# Designing an antibody Fv against a bacterial four helix bundle protein

A lone tyrosine stands among lysines and arginines on one helix of the target, a bacterial four helix bundle protein. The site surrounding it is mostly helical and rich in charge.

Target sequence: MANAKQIEFKKRLYRFVLRLIKFIENLKKTQTSRIISDQLLRSGTGILGTYIEGLSSSSKREYTNYFNYSLKSANESKAWVSILKDTGNGDRKEADWILKELEEYSKIFASSILTLKGKK

Starting antibody Fv: VH: EVKLVESGGDLVKPGGSLKLSCAASGFTFSDYYMSWVRQTPDKRLEWVATITDTGVSTYYPDSVKGRFTISRDNAKNTLYLQMSSLKSEDTAMYYCARGKKPDYYYFLYWGQGTTVTVSS VL: DIELTQSPSSLTVTAGEKVTMSCKSSQSLFNQILQINDLTWYQQKPGQPPKLLIYWASIRESGVPDRFTGSGSGRDFTLTISSVQAEDLAVYYCQNDYSYPLTFGAGTKLELK

Backbone model:
């Protein structure tokens, strides 16, 4: 049963993905940006997609697997955004905001996985 | 306590220009989208502009696009609305507004408003 | 653009009565990904800015009395006041927060006899 905090987090991820897409669409069109942004789009949308899929899970093991995929996607996205930032592509303030959000998601998913495994 | 204080409303002639300000306090201004919403004399509410927390993106309805510019100075905790080519239909109470969460599109906090009158 | 049609435009009722008002959207406000309706209700008393009452069509903002209930889905939404109090004299607005441009209904004015 979803509660207000779960709905708020889902909305946060949804809004993040929309903002990430706009960041990607505003990149300079270079070979680097094309290749990296394809990967970033997949990993970034994957955070939300696997989180939503996990909310339909029927077991703790299934929940844990989906949250682990979301965590991996968040960590991968950090790498791609960092590469775009370090190569001077994309708005620097937006890249910093995206990296800060991704770090928060990694912490949230890691903590949730530990709770599901009974380690907290 | 979240506080929003608008200023700069005045009587102007059609075709004129005016710059509104909104002083923000009680929250981390640079984390939040900010909006202007106006209320016309017939009591209708109209969204006027939104700016992202970083200032990178701005949004307007067609009725003001090209004539109004929303901007922000995060160092001064101040939101602005530069209005030009003013028309009689721009006569309204102008509110500075902030959402419940950083990037929400519905408004929990509103200022008291500042009145703009466009009249010959 | 999403158009919101509120009805009735005004109501006159006796304190203690149940009041129901409608907000109809030209397009569905149901977000399939989030599983929420992006419809917001505000109360505006004379001389005051709007006050947030209900978000996601049915969730009361903190401090809003239980007598206020939001309901509906998709294109059809309702605000109900189960037992109107004197302090509920106001104009009630619905707002689309589904997509830009953000739009408001014209309001329903609640008056007490």
């Amino acid at each position: 049963m979803a509660n207000a905090k779960q709905i708020e987090f889902k909305k946060r991820l949804y809004r993040f993905v929309l903002r990430l897409i706009k960041f990607i669409e505003n990149l300079k069109k270079t070979q680097t940006s094309r290749i990296i942004s394809d990967q970033l789009l997949r990993s970034g949308t994957g955070i939300l997609g696997t989180y939503i899929e996990g909310l339909s899970s029927s077991s703790k093991r299934e929940y844990t697997n989906y949250f682990n995929y979301s965590l991996k996607s968040a960590n991968e996205s950090k790498a791609w955004v960092s590469i775009l930032k370090d190569t001077g592509n994309g708005d620097r303030k937006e890249a910093d905001w995206i990296l800060k959000e991704l770090e928060e998601y990694s912490k949230i998913f890691a903590s949730s996985i530990l709770t599901l495994k009974g380690k907290k | 306590e979240v506080k929003l204080v608008e200023s700069g409303g005045d009587l102007v002639k059609p075709g004129g220009s005016l710059k509104l300000s909104c002083a923000a306090s009680g929250f981390t201004f640079s984390d939040y989208y900010m909006s202007w919403v106006r209320q016309t004399p017939d009591k209708r509410l109209e969204w006027v502009a939104t700016i992202t927390d970083t200032g990178v993106s701005t949004y307007y309805p067609d009725s003001v696009k090209g004539r109004f510019t929303i901007s922000r100075d995060n160092a001064k905790n101040t939101l602005y609305l530069q209005m030009s080519s003013l028309k009689s239909e721009d006569t309204a109470m102008y509110y500075c507004a902030r959402g419940k969460k950083p990037d929400y599109y519905y408004f929990l906090y509103w200022g008291q408003g500042t009145t703009v009158t466009v009249s010959s | 653009d999403i158009e919101l049609t509120q009805s009735p435009s005004s109501l006159t009722v006796t304190a203690g009565e149940k009041v129901t008002m409608s907000c109809k959207s030209s397009q569905s406000l149901f977000n399939q990904i989030l599983q929420i309706n992006d419809l917001t209700w505000y109360q505006q008393k004379p001389g005051q800015p709007p006050k947030l009452l209900i978000y996601w069509a049915s969730i009361r903002e903190s401090g809003v009395p239980d007598r206020f209930t939001g309901s509906g889905s998709g294109r059809d939404f309702t605000l109900t006041i189960s037992s109107v109090q004197a302090e509920d004299l106001a104009v009630y607005y619905c707002q689309n927060d589904y997509s830009y441009p953000l739009t408001f209904g014209a309001g329903t004015k609640l008056e007490l006899k």

All structures here, and every gain or loss in binding, are computed predictions that no measurement has confirmed. Numbering is sequential along each chain rather than by an antibody scheme. Binder residues are marked VH or VL, and unmarked residues belong to the target.

## 1. VH 56, VL 33 and VL 34

This variant combines VH valine 56 to methionine, VL isoleucine 33 to valine and VL leucine 34 to glutamate. It scores far below the starting design, which remains the baseline.

In the baseline, VH Val56 rests against Asp91 and Glu94, and VL Ile33 against Tyr14. VL Leu34 lies along Lys10, Lys11 and Tyr14, with a backbone hydrogen bond to Lys10. The variant cannot be placed reliably on the target. Glutamate may suit the ring and lysine stems poorly despite the nearby positive charge, but no replacement can be singled out.

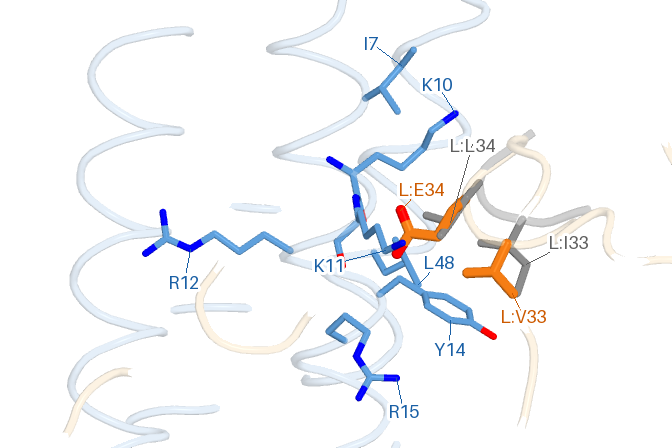
VL leucine 34 to glutamate and isoleucine 33 to valine are laid onto the earlier pose near Lys10, Lys11 and Tyr14, with old side chains gray, new ones orange and target residues blue. Dashes in these pictures mark polar contacts in a single prediction; the text follows the consensus of the predictions, so the two can differ.

## 2. VH 101

With VH lysine 101 to glycine, predicted affinity is lower, and the baseline stands. The lysine forms a salt bridge with Glu8, which glycine cannot make. That loss may matter in the starting interface, although the variant's pose is too uncertain to tell.

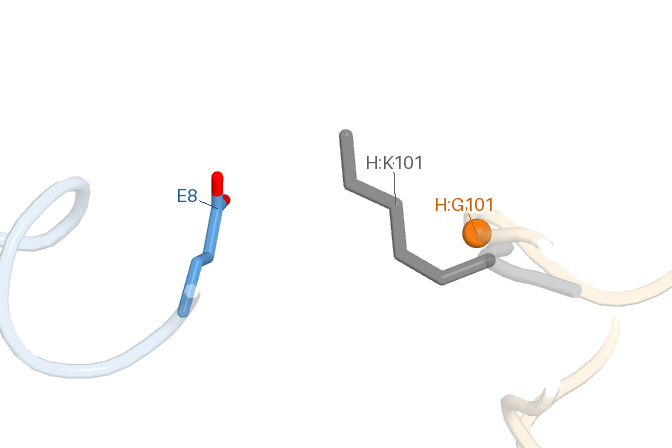
VH lysine 101 to glycine is shown beside Glu8.

## 3. VH 57

VH serine 57 to tryptophan is superior by the score and becomes the baseline.

Serine only grazes Lys22, whereas tryptophan lies against Lys22, Asn26 and Glu94 and hydrogen-bonds to Glu94. Its indole offers both a broad surface and a hydrogen-bond donor, which probably outweigh the loss of the hydrogen bond from VH Tyr59 to Lys22.

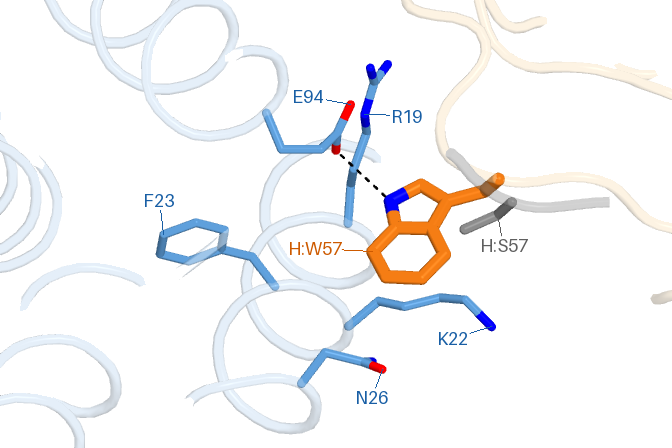
VH serine 57 to tryptophan is shown with Lys22, Asn26 and Glu94.

## 4. VH 57, VH 104 and VL 33

VH tryptophan 57 to leucine, VH tyrosine 104 to proline and VL isoleucine 33 to leucine together score below the baseline and are dropped.

VH Leu57 reaches only Lys22, and VH Pro104 gives up the tyrosine's contact with Lys11. VH Asp103 shifts its packing from Arg15 to Lys11. VL Leu33 keeps Tyr14 and adds Leu48 and Ile52, but the gains apparently fail to cover the losses.

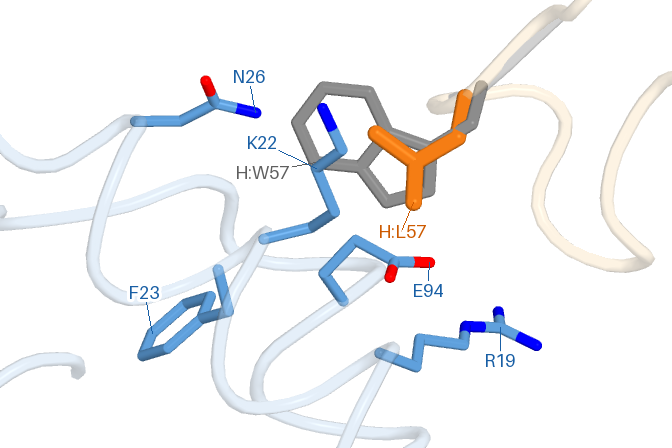
VH tryptophan 57 to leucine is shown with Lys22, Asn26 and Glu94.

## 5. VL 31

VL asparagine 31 to valine scores about level with the baseline and is not adopted. Either side chain only brushes Tyr14. Nearby, VL Ile33 gains contact with Leu48 and Ile52 while VL Leu34 loses its backbone hydrogen bond to Lys10, changes that may cancel.

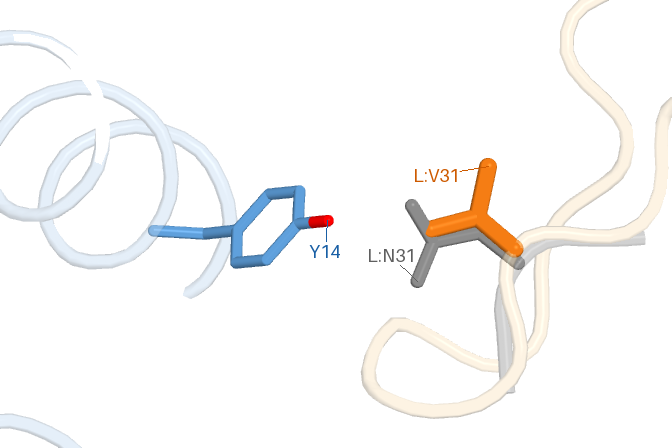
VL asparagine 31 to valine is shown beside Tyr14.

## 6. VH 54

VH threonine 54 to tryptophan makes binding less likely, by the model, so the baseline is unchanged.

Threonine hydrogen-bonds to Arg19 and Glu94 and sits against Lys93 and Trp97. Tryptophan retains only Lys93. The salt bridge from VH Asp31 to the target's Lys100 also goes, as does the contact of VH Val56 with Lys93. The likely cost is giving up the hydroxyl's bonds with nothing gained in return.

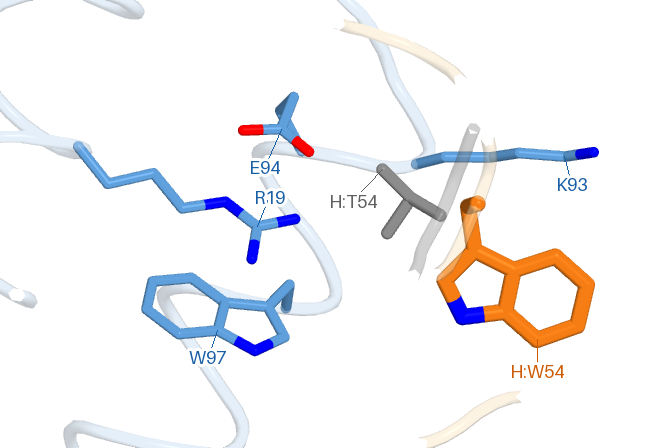
VH threonine 54 to tryptophan is shown among Arg19, Lys93, Glu94 and Trp97.

## 7. VH 57, VH 101 and VH 104

The replacements, all in VH, are tryptophan 57 to leucine, lysine 101 to glycine and tyrosine 104 to serine. The variant is inferior by the score and is set aside.

VH Leu57 again loses Asn26 and Glu94. VH Lys101 only skims Glu8 in this baseline, so glycine removes little direct contact. VH Ser104 leaves Lys11 and scarcely reaches Arg15, while VH Tyr105 loses its hydrogen bond to Arg15. New packing against Lys11 by VL Ile36 and VL Trp56 seems insufficient to compensate.

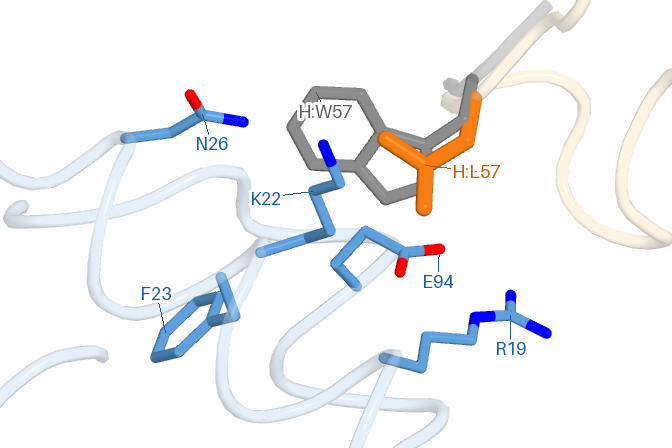
VH tryptophan 57 to leucine appears beside Lys22, Asn26 and Glu94.

## 8. VH 54 and VL 35

Pairing VH threonine 54 to tryptophan with VL glutamine 35 to glutamate lowers predicted affinity, and the baseline holds.

VL Glu35 forms a salt bridge with Lys10, where glutamine has no lasting contact. VH Trp54, however, again forfeits the hydrogen bonds to Arg19 and Glu94 and the contact with Trp97. The added charge pair does not appear to make up for that.

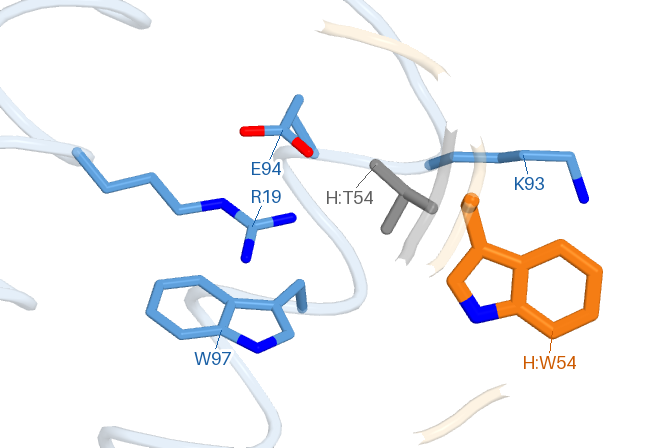
VH threonine 54 to tryptophan appears with Arg19, Lys93, Glu94 and Trp97.

## 9. VH 57

On its own, VH tryptophan 57 to leucine scores below the baseline, so tryptophan stays.

Leucine still touches Lys22, but it misses Asn26 and Glu94 and has no side-chain donor for a hydrogen bond. Hydrophobic character alone therefore seems insufficient here, and this replacement probably contributes to the results of variants 4 and 7.

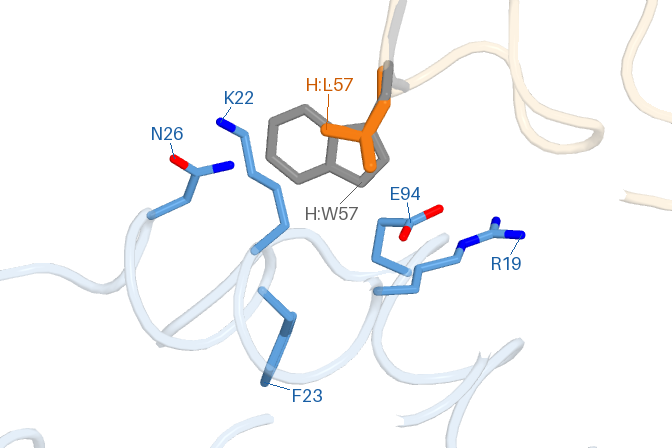
VH tryptophan 57 to leucine is drawn with Lys22, Asn26 and Glu94.

## 10. VH 53, VH 59 and VL 56

VH aspartate 53 to tyrosine comes with VH tyrosine 59 to tryptophan and VL tryptophan 56 to methionine. Predicted affinity is far lower, and none is kept.

In the baseline, VH Asp53 forms a salt bridge with Arg19 and a hydrogen bond with Trp97, despite lying near the like-charged Glu94. VH Tyr59 leans on Lys22, and VL Trp56 covers Ile7 and Glu8. The variant has no dependable pose. Disturbing both ends of the site may be responsible, but the separate effects are unknown.

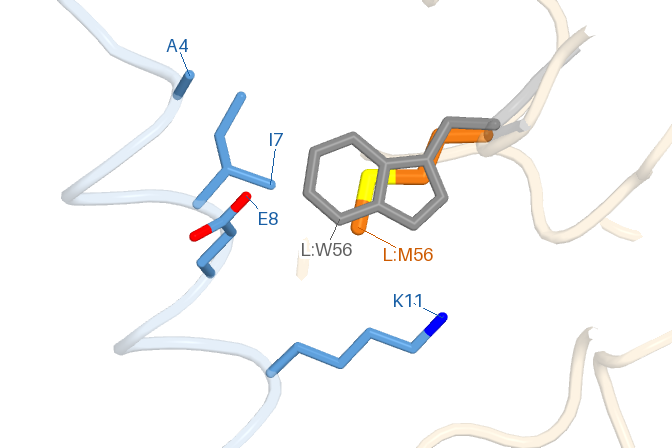
VL tryptophan 56 to methionine is shown with Ile7, Glu8 and Lys11.

## 11. VH 54, VH 101 and VL 34

This variant joins VH threonine 54 to tryptophan, VH lysine 101 to proline and VL leucine 34 to isoleucine. It scores above the baseline, and all three are carried forward.

VH Trp54 again touches only Lys93, and VH Asp53 loses its hydrogen bond to Trp97. VL Ile34 preserves the leucine's contacts. VH Pro101 makes no stable contact itself, but its neighbour VH Pro102 now settles against Glu8, Lys11 and Arg12.

Proline restricts the backbone and may hold CDR-H3 in a favorable shape, though its effect is not isolated. Since VH Trp54 alone scores lower in variant 6, it may simply be tolerated in this combination.

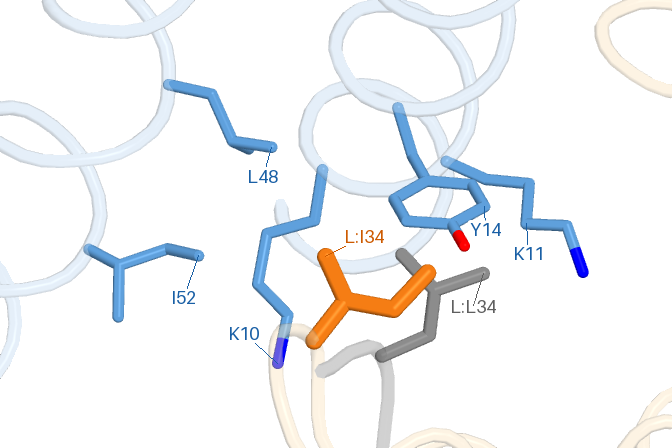
VL leucine 34 to isoleucine is shown with Lys10, Lys11 and Tyr14.

## 12. VH 103 and VH 105

With VH aspartate 103 to phenylalanine and VH tyrosine 105 to glutamine, the Fv is far less likely to bind, by the model. Both are discarded.

VH Asp103 forms salt bridges with Lys11 and Arg15. Phenylalanine lies against Glu8, Lys11 and Arg12 but offers no charge. VH Gln105 trades the tyrosine's packing against Arg15 for a hydrogen bond, and VH Pro102 loses Glu8 and Lys11. Lost charge pairing is a plausible cause, but either replacement could contribute.

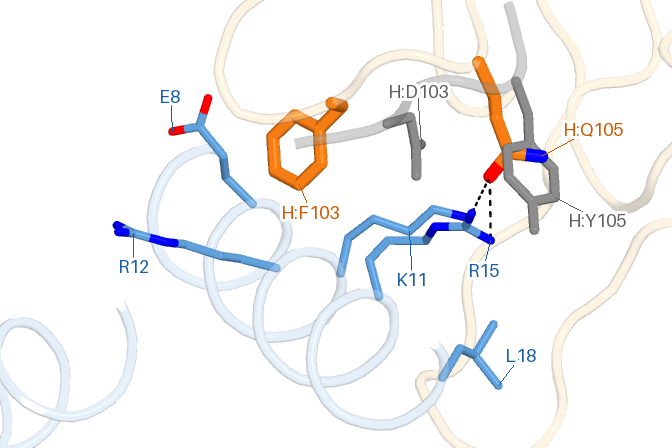
VH aspartate 103 to phenylalanine and tyrosine 105 to glutamine are shown with Glu8, Lys11, Arg12 and Arg15.

## 13. VH 56

VH valine 56 to tyrosine is far inferior by the score, and valine remains.

Both side chains rest against Asp91 and Glu94, so the direct contacts do not explain the drop. Elsewhere, hydrogen bonds from VH Trp57 to Glu94 and from VL Asp97 to Arg15 disappear, along with the contact of VL Asn31 with Tyr14. VH Asp31 and VH Asp53 regain their bonds to Lys100 and Trp97, respectively. The larger ring may shift how the whole Fv sits.

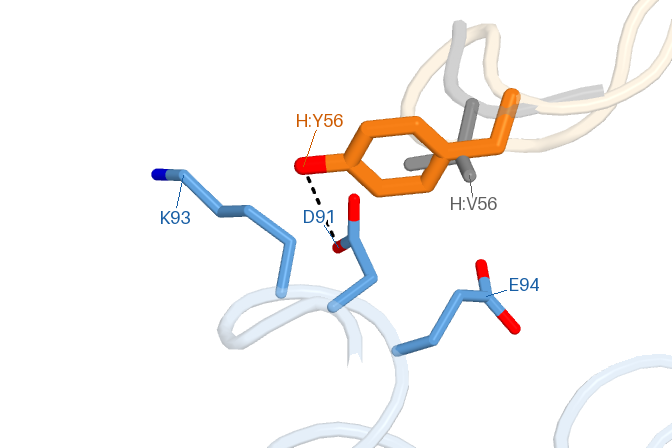
VH valine 56 to tyrosine is shown with Asp91, Lys93 and Glu94.

## 14. VH 33 and VL 31

VH tyrosine 33 to tryptophan and VL asparagine 31 to isoleucine give higher predicted affinity, and both are kept.

VH Trp33 lies against Arg19, which the tyrosine hardly reaches, and an indole is generally a good partner for arginine. VL Ile31 keeps the asparagine's contact with Tyr14 using a nonpolar surface. VL Asp38 also gains a salt bridge with Arg15. The improvement could come from either replacement or both.

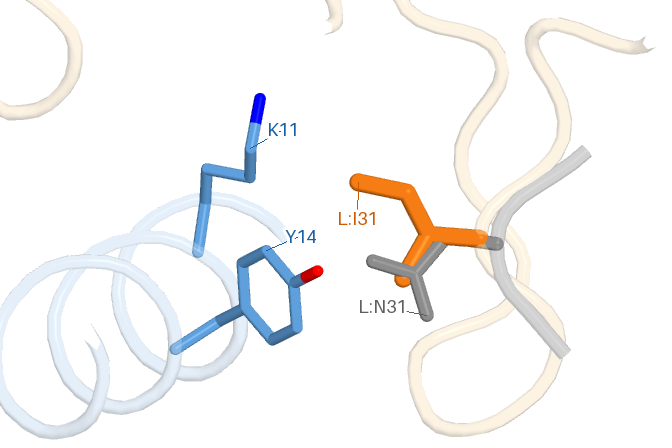
VL asparagine 31 to isoleucine is shown with Lys11 and Tyr14.

## The resulting design

Variant 14 is the best overall and scores far above the start. It carries Trp33, Trp54, Trp57 and Pro101 in VH, and Ile31 and Ile34 in VL.

Final sequence: VH: EVKLVESGGDLVKPGGSLKLSCAASGFTFSDYWMSWVRQTPDKRLEWVATITDWGVWTYYPDSVKGRFTISRDNAKNTLYLQMSSLKSEDTAMYYCARGKPPDYYYFLYWGQGTTVTVSS VL: DIELTQSPSSLTVTAGEKVTMSCKSSQSLFIQIIQINDLTWYQQKPGQPPKLLIYWASIRESGVPDRFTGSGSGRDFTLTISSVQAEDLAVYYCQNDYSYPLTFGAGTKLELK

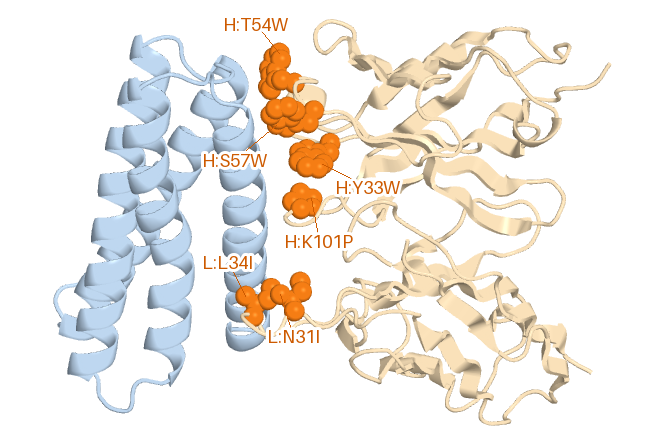
The final complex shows the target in pale blue and the binder in pale orange, with side chains that differ from the start as orange spheres.

## What this target wants from a binder

The predictions favor carboxylates facing the basic helix: VH Asp103 and VL Asp38 at Lys11 and Arg15, and VH Asp53 at Arg19. Around Tyr14, the preferred design places aliphatic side chains at VL 31, 33 and 34.

Aromatic rings supply much of the remaining modelled contact. The clearest case is VH Trp57, which spans Lys22, Asn26 and Glu94. VH Trp33 on Arg19, VH Tyr105 on Arg15 and VL Trp56 on Ile7 and Glu8 have support only from combined replacements, as does proline at VH 101.

The predictions argue against serine or leucine at VH 57, tyrosine at VH 56, glycine at VH 101, and tryptophan introduced alone at VH 54. They also strongly disfavor the combinations that remove VH Asp53 or VH Asp103, or that put glutamate at VL 34.